# Fitting a nanobody to a lipoprotein-sorting protein

How does a binder grip a surface where acidic and basic side chains lie among aromatic rings, prolines and exposed backbone? Each polar group it buries needs a partner to replace water, and each ring needs a matching shape. That is the problem posed by this site on an outer membrane lipoprotein-sorting protein from Verrucomicrobiota.

Target sequence: MTLLTIAAFLALAAASHADETVAAKATSGRFQITQEYHEYQGDKGDQGEFVETVRFADTTLPSVRLSGMPWPGNYHISPDEHWLLRTQKTGSGESIAMLYHIEENGRVSEVIGFDDLLWNVFDSNSPVRKKELYHNRVSEAAWADDSATLTIVLKGTEASSPGDDIECPVIYNLKTNKALLKPSSSKPDTKSPP

Starting nanobody (VHH): QVQLVESGGGLVQAGGSLRLSCAASGSSRLVYDWGWYRQAPGKQREVVATSIIGFSPKYADSVKGRFTISRDNDKNTVDLQMNNLKPEDTADYYCRAEIPTRSGDGLDYWGQGTQVTVSS

Co-folded model of the target and the binder:
Amino acid sequence: MTLLTIAAFLALAAASHADETVAAKATSGRFQITQEYHEYQGDKGDQGEFVETVRFADTTLPSVRLSGMPWPGNYHISPDEHWLLRTQKTGSGESIAMLYHIEENGRVSEVIGFDDLLWNVFDSNSPVRKKELYHNRVSEAAWADDSATLTIVLKGTEASSPGDDIECPVIYNLKTNKALLKPSSSKPDTKSPP
Amino acid sequence: QVQLVESGGGLVQAGGSLRLSCAASGSSRLVYDWGWYRQAPGKQREVVATSIIGFSPKYADSVKGRFTISRDNDKNTVDLQMNNLKPEDTADYYCRAEIPTRSGDGLDYWGQGTQVTVSS
């Protein structure tokens, strides 16, 4: 049994393509996210995208392909390993947040509109709207130890104030599916970053 | 070797028009993210307009409705049509290209710039 289990796990790892890389791996080894760049030719020149795949150690569970972009995703796995945060470049200095639920049975589902939910906090708490900003991005993201709370820092830049970033720290709660402006009461800071 | 070459700058009276062009030579890869930036004397470089494959163009508020970015993927070029020019539009204009690579790094290229002067 032990040799078969080790061989099955090693065969899964060896079945990864030579061009595939591991972007993130669950601490338990239950799953990992792999990335492989796929190039294709069109009449108008070379193009390519990263194929992003959730691969399970349990070989009875099929791999799940995530949406691809010309740039690789960056991944943050919740401590309970049931949630996957992806931060994804979408252009020069621009990125979005994507959230996936990963079930024990291998089902992977996306929380639709997650990035918009985060930016609605900015629009509700700022005289400047997201649509007036450039280089809108996710600059920081972290799971709380309870696997139910994400802290995310959104950033953008006003064209009239180049070099000055506007920050919006957001707390998102999985159980309520709500995002709120991060309170500063637990860690007072008398200086605001730019 | 990828090089970006801007053209079309010059001197124009307020209310006039100019069309800037930028070509990416030396690349078989499609430019994914085109941008026009400008820098006036004593100011920081600012974004004017961007064109990303799969997205609508985005414009700085100061040029919205007056400037139009367009791209030709067959020629790997980007243009900026500038109408109803104002003295505040006087600046060096730069094109920028980002070409995604298999390593996951985007390669950024900048042109040398073309001067636009709008006289009052």

All structures and binding effects here are computed, and none has been tested experimentally. Numbering runs sequentially along each chain, without an antibody scheme. Every change is in the nanobody, and each round is compared with the baseline, the best design so far.

## Round 1

Q: I52 in CDR2 only grazes target T90, G91 and E94. How is predicted binding affected by I52K?

A: It isn't, really, so the baseline stays. K52 forms a salt bridge with target E94 and a hydrogen bond to the T90 backbone. These may only repay the cost of taking a charge out of water.

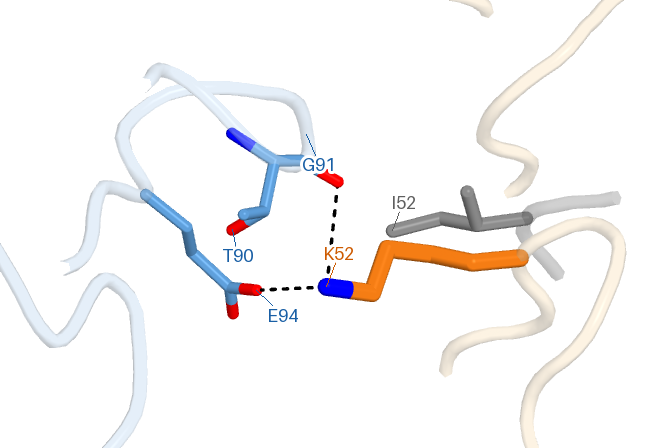
I52K near target T90, G91 and E94, with the old side chain gray, the new one orange and target residues blue. Throughout, dashed lines are the polar contacts of just the one model drawn; a bond that most other predictions lack is treated as absent in the text.

## Round 2

Q: R29 in CDR1 forms a salt bridge with target E39. Does R29S make the modelled association less stable?

A: Yes, and no reliable pose emerges. Serine has neither the charge nor the reach to replace that bridge, which probably explains the loss.

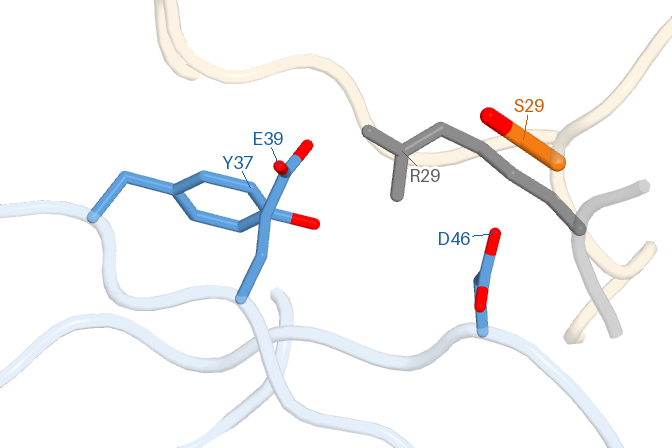
R29S with target Y37, E39 and D46.

## Round 3

Q: P100 in CDR3 rests against target P70 and W71. Is P100F predicted to strengthen or weaken binding?

A: To weaken it greatly, leaving the binder's placement uncertain. Proline both fits compactly against rings and restrains its loop; the bulkier phenylalanine may do neither.

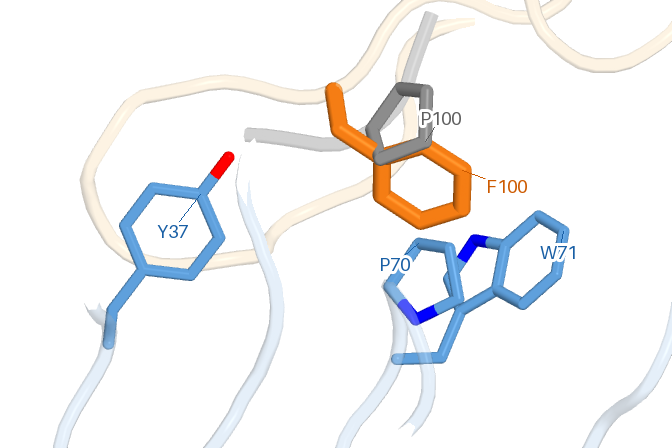
P100F laid onto the earlier pose, with target Y37, P70 and W71.

## Round 4

Q: Back to I52, on the fringe of target T90, G91 and E94. Is I52T harmful or helpful?

A: Neither, the model suggests, and I52 stays. Threonine merely brushes target T90 and G91, so one marginal contact seems to replace another.

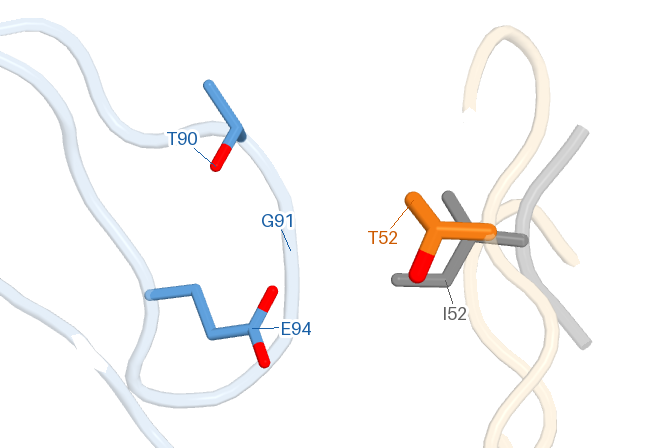
I52T with target T90, G91 and E94.

## Round 5

Q: Y32 in CDR1 lies against target P70 and W71. What does Y32T do to predicted binding?

A: It damages it badly, and no convincing pose remains. Aromatic faces pair well with proline and tryptophan, and threonine is probably too small to cover them.

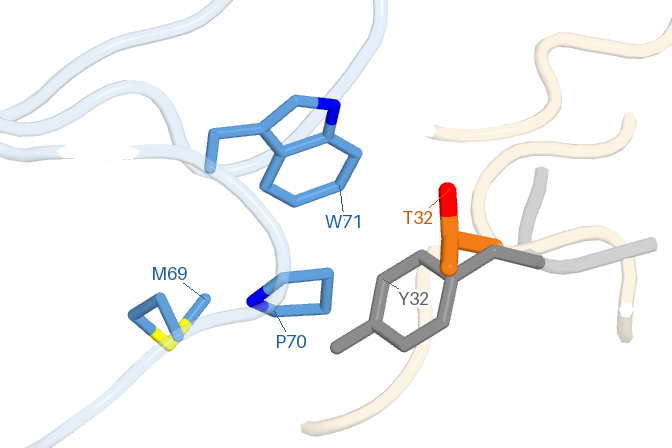
Y32T with target M69, P70 and W71.

## Round 6

Q: L30 in CDR1 contacts target Q47 and hydrogen-bonds to D46, backbone to backbone. In CDR3, E98 touches target W71 and pairs with K89, while S103 skims F50. Do L30R, E98Q and S103D together destabilize the modelled complex?

A: Yes, severely, with no dependable pose to inspect. Replacing leucine and neutralizing a salt bridge are both plausible causes, but the changes cannot be separated here.

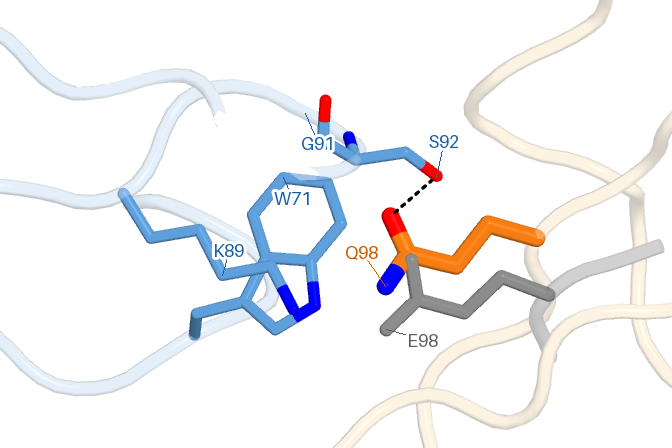
E98Q with target W71, K89, G91 and S92.

## Round 7

Q: Consider Y32 again, lying on target P70 and W71. Should we expect Y32S to strengthen or weaken binding?

A: To weaken it sharply, again without a trustworthy pose. Serine and threonine both keep a hydroxyl, so the missing ring is the likely problem.

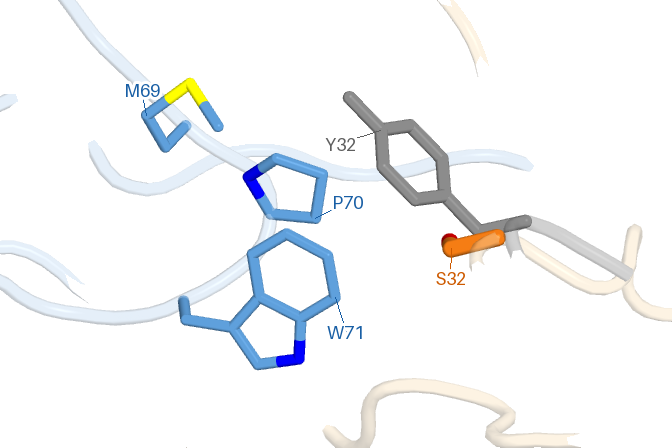
Y32S with target M69, P70 and W71.

## Round 8

Q: G104 in CDR3 makes only glancing contact with target F50, W71 and P72. Is G104W harmful or helpful?

A: Helpful, by prediction, and it enters the baseline. W104 settles against target P72, N74, T87, Q88, K89 and S95, and its backbone hydrogen-bonds to K89. The broad indole apparently covers surface that glycine leaves unused. Elsewhere, binder V47 gains a backbone hydrogen bond with target A159, and binder D74 a salt bridge with target K44.

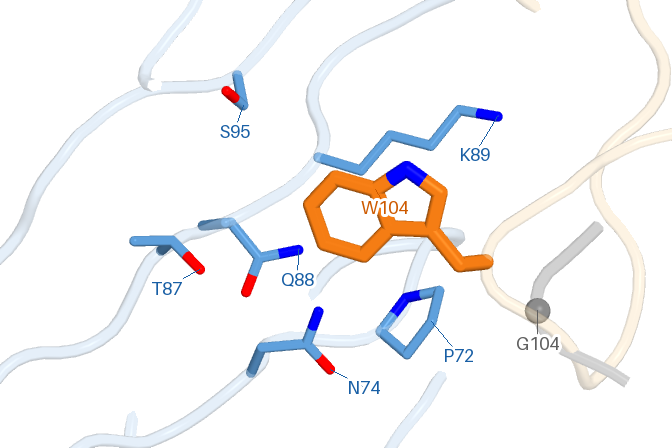
G104W with target P72, N74, T87, Q88, K89 and S95, the old binder laid onto the new pose.

## Round 9

Q: Y32 still meets target P70 and W71. How does computed binding respond to Y32H?

A: Negatively, so tyrosine stays. H32 keeps both contacts, although binder V47 loses its bond to target A159. A smaller, more polar ring seems a partial substitute, costing less than serine or threonine does.

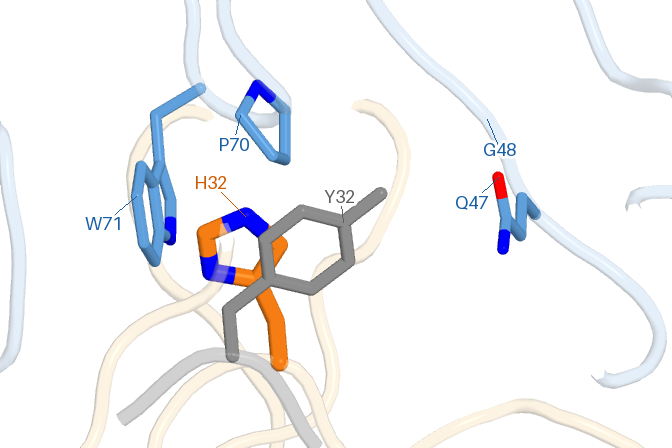
Y32H with target Q47, G48, P70 and W71.

## Round 10

Q: F55 in CDR2 leans on target T90. E98 pairs with target K89 and hydrogen-bonds to the S92 backbone, while D108 in CDR3 hardly reaches S92. Do F55R, E98S and D108L make the predicted association less stable?

A: No, it becomes more stable, and all three join the baseline. R55 hydrogen-bonds to target T90, including its backbone, and forms a salt bridge with E94. S98 gives up glutamate's bonds, and L108 stays peripheral. Arginine's new partners or the removal of two acidic groups could explain the gain, but no change is tested alone.

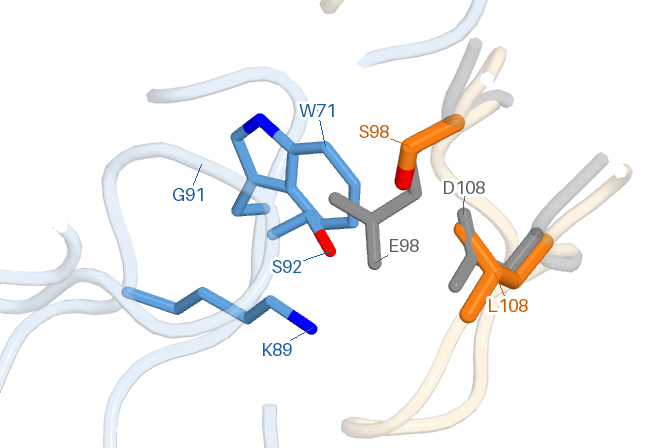
E98S and D108L with target W71, K89, G91 and S92.

## Round 11

Q: D33 in CDR1 sits against target G91 and hydrogen-bonds to the S92 backbone. Is D33H predicted to strengthen or weaken binding?

A: To weaken it greatly, and the pose becomes unreliable. A compact carboxylate suits a backbone NH, whereas histidine may crowd this loop and miss the bond.

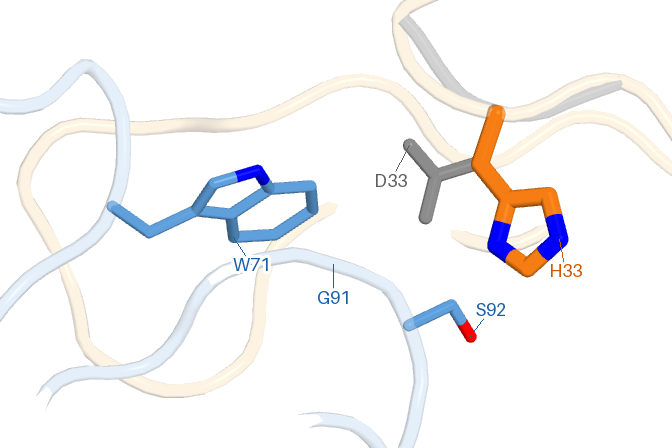
D33H laid onto the earlier pose, with target W71, G91 and S92.

## Round 12

Q: Y32 now rests on target P70. In CDR3, I99 grazes target W71, while R102 contacts target Y37 and forms a salt bridge with D19. Are Y32W, I99V and R102Q together harmful or helpful?

A: Very harmful, in the model. W32 reaches target P70 and W71 and bonds to the T90 backbone, and V99 remains marginal. Q102 keeps target Y37 but loses D19, and binder P100 loses its backbone bond to target Y37. Lost charge or an oversized ring could be responsible; we cannot tell which.

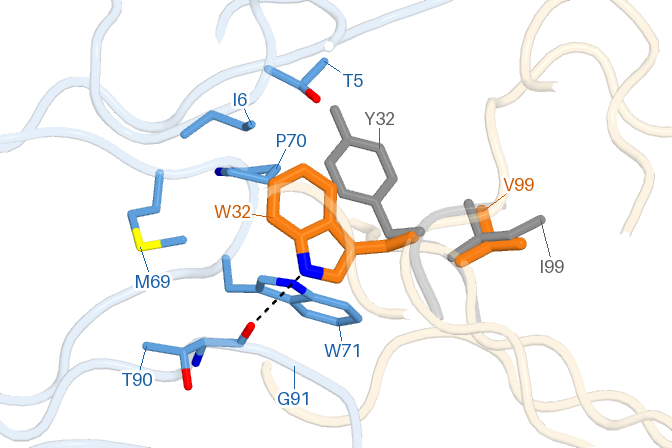
Y32W and I99V with nearby target residues, including P70, W71, T90 and G91.

## Round 13

Q: L30 nestles against target K44 and Q47 and shares a backbone hydrogen bond with D46. How is predicted binding affected by L30Q?

A: Negatively. Q30 only brushes those residues, and the backbone bond is gone. Leucine probably lies against the carbon stretches of lysine and glutamine, holding the main chain in position.

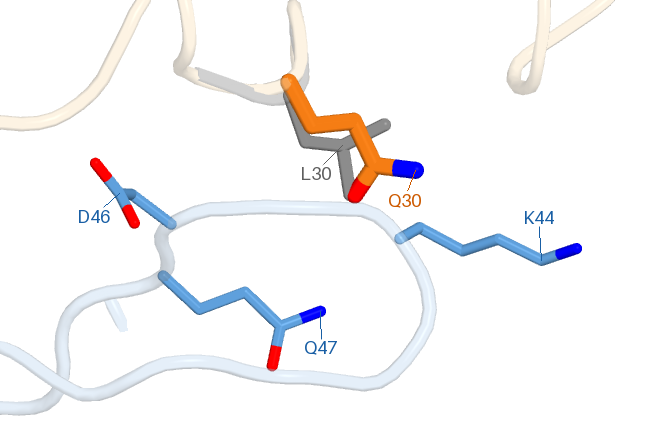
L30Q with target K44, D46 and Q47.

## Round 14

Q: S103 has only a faint contact with target P72. Does S103D make the computed association less stable?

A: No, stability is about the same, and S103 stays. Aspartate is equally remote and probably faces water. This points toward the other changes in round 6, although the baseline has since moved.

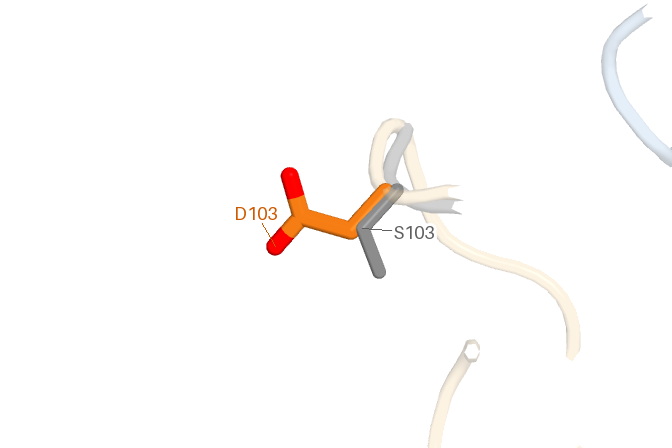
S103D, with no target residue close enough to be drawn.

## Round 15

Q: S98 skims target W71 and S92, and G106 in CDR3 skims W71 and K89. W104 covers target P72, G73, N74, K89 and S95. Are S98Y, W104D and G106Q expected to strengthen or weaken binding?

A: To weaken it drastically, with no credible pose. Losing the indole is a natural suspect given round 8, but added bulk at the other positions may also matter.

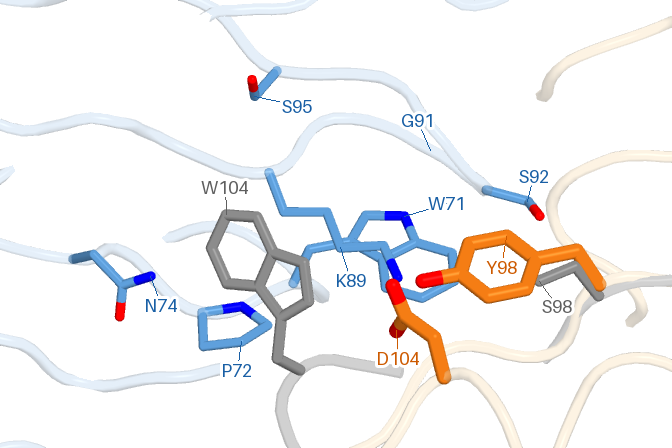
W104D and S98Y laid onto the earlier pose, with target residues including W71, P72, N74, K89 and S92.

## Round 16

Q: Return to L30, against target K44 and Q47 and bonded to the D46 backbone. Is L30G harmful or helpful?

A: Markedly harmful, by prediction. G30 retains only a trace of contact with target D46. Glycine removes the side chain and loosens the loop, which may be why it costs more than glutamine.

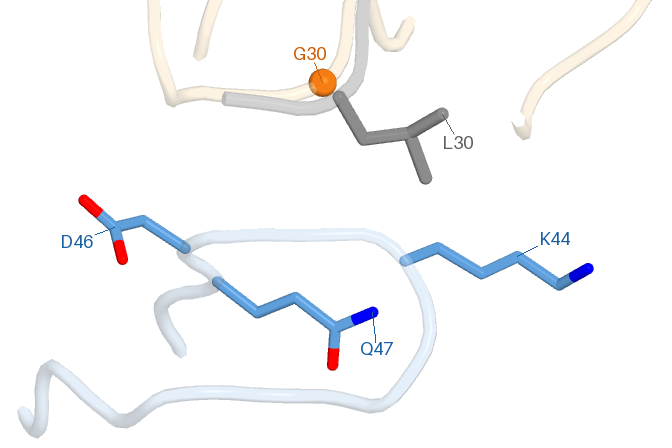
L30G with target K44, D46 and Q47.

## Round 17

Q: Y32 contacts target P70, T50 in CDR2 rests on target Y134, and S98 grazes target W71 and S92. What do Y32H, T50I and S98D do to modelled binding?

A: They reduce it greatly. H32 shifts to target W71, I50 pulls back from Y134, and D98 forms a salt bridge with K89. That bridge evidently cannot rescue the combination. Y32H is unfavorable alone in round 9, but its share here is unknown.

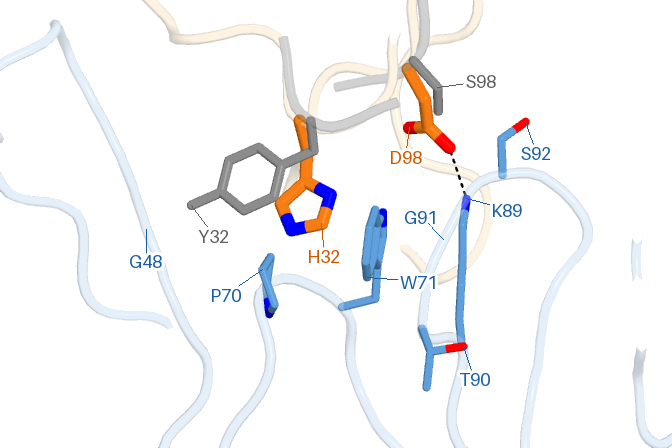
Y32H and S98D with target residues including P70, W71, K89 and S92.

## Round 18

Q: I52 lies just within reach of target T90 and E94, now with R55 nearby. Does I52K make the predicted association less stable?

A: No, it becomes more stable, and K52 is kept. Lysine forms a salt bridge with target E94 and hydrogen-bonds to the S92 backbone, rather than to T90 as in round 1. Binder Y32 gains a hydrogen bond to target Q47, while R55 gives up hydrogen bonding to T90. The intervening changes may let lysine sit more favorably, so a neutral result need not hold on another baseline.

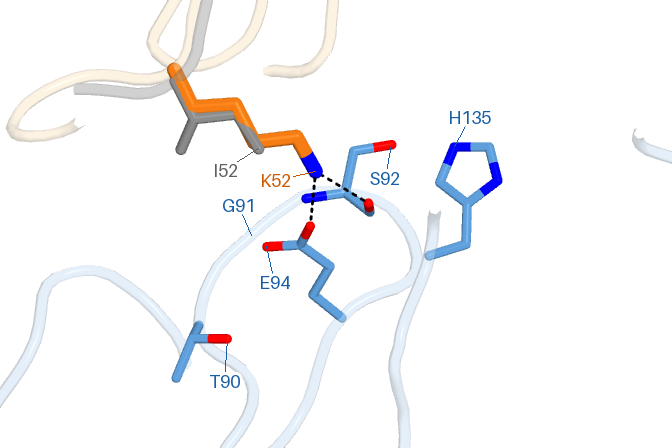
I52K with target T90, G91, S92, E94 and H135.

## What this target wants

The best design carries I52K, F55R, E98S, G104W and D108L. It is predicted to bind far better than the start, with a confidently modelled interface.

Final sequence: QVQLVESGGGLVQAGGSLRLSCAASGSSRLVYDWGWYRQAPGKQREVVATSKIGRSPKYADSVKGRFTISRDNDKNTVDLQMNNLKPEDTADYYCRASIPTRSWDGLLYWGQGTQVTVSS

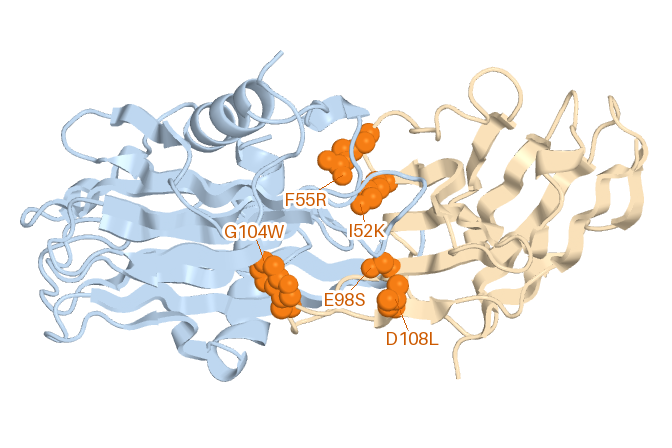
The final complex, with the target pale blue, the binder pale orange and side chains that differ from the start as orange spheres.

The predictions favor rings around the target's P70, W71 and P72: tyrosine at binder position 32, proline at 100 and tryptophan at 104, reaching toward target K89. In CDR1, they favor R29 for target E39, a nonpolar L30 beside target K44 and Q47, and a compact D33 at target S92.

They also favor positive charge facing target E94, supplied by K52 and R55, although R55 is only tested alongside S98 and L108. Binder V47, T50 and K58 to A60 gather around target Y134, a largely unprobed patch, while position 103 tolerates serine or aspartate.

The models argue against shrinking binder positions 29, 30 or 32, making 30 polar, or enlarging 33 or 100. They also caution against trusting a new salt bridge on sight, since its value appears to depend on the interface around it.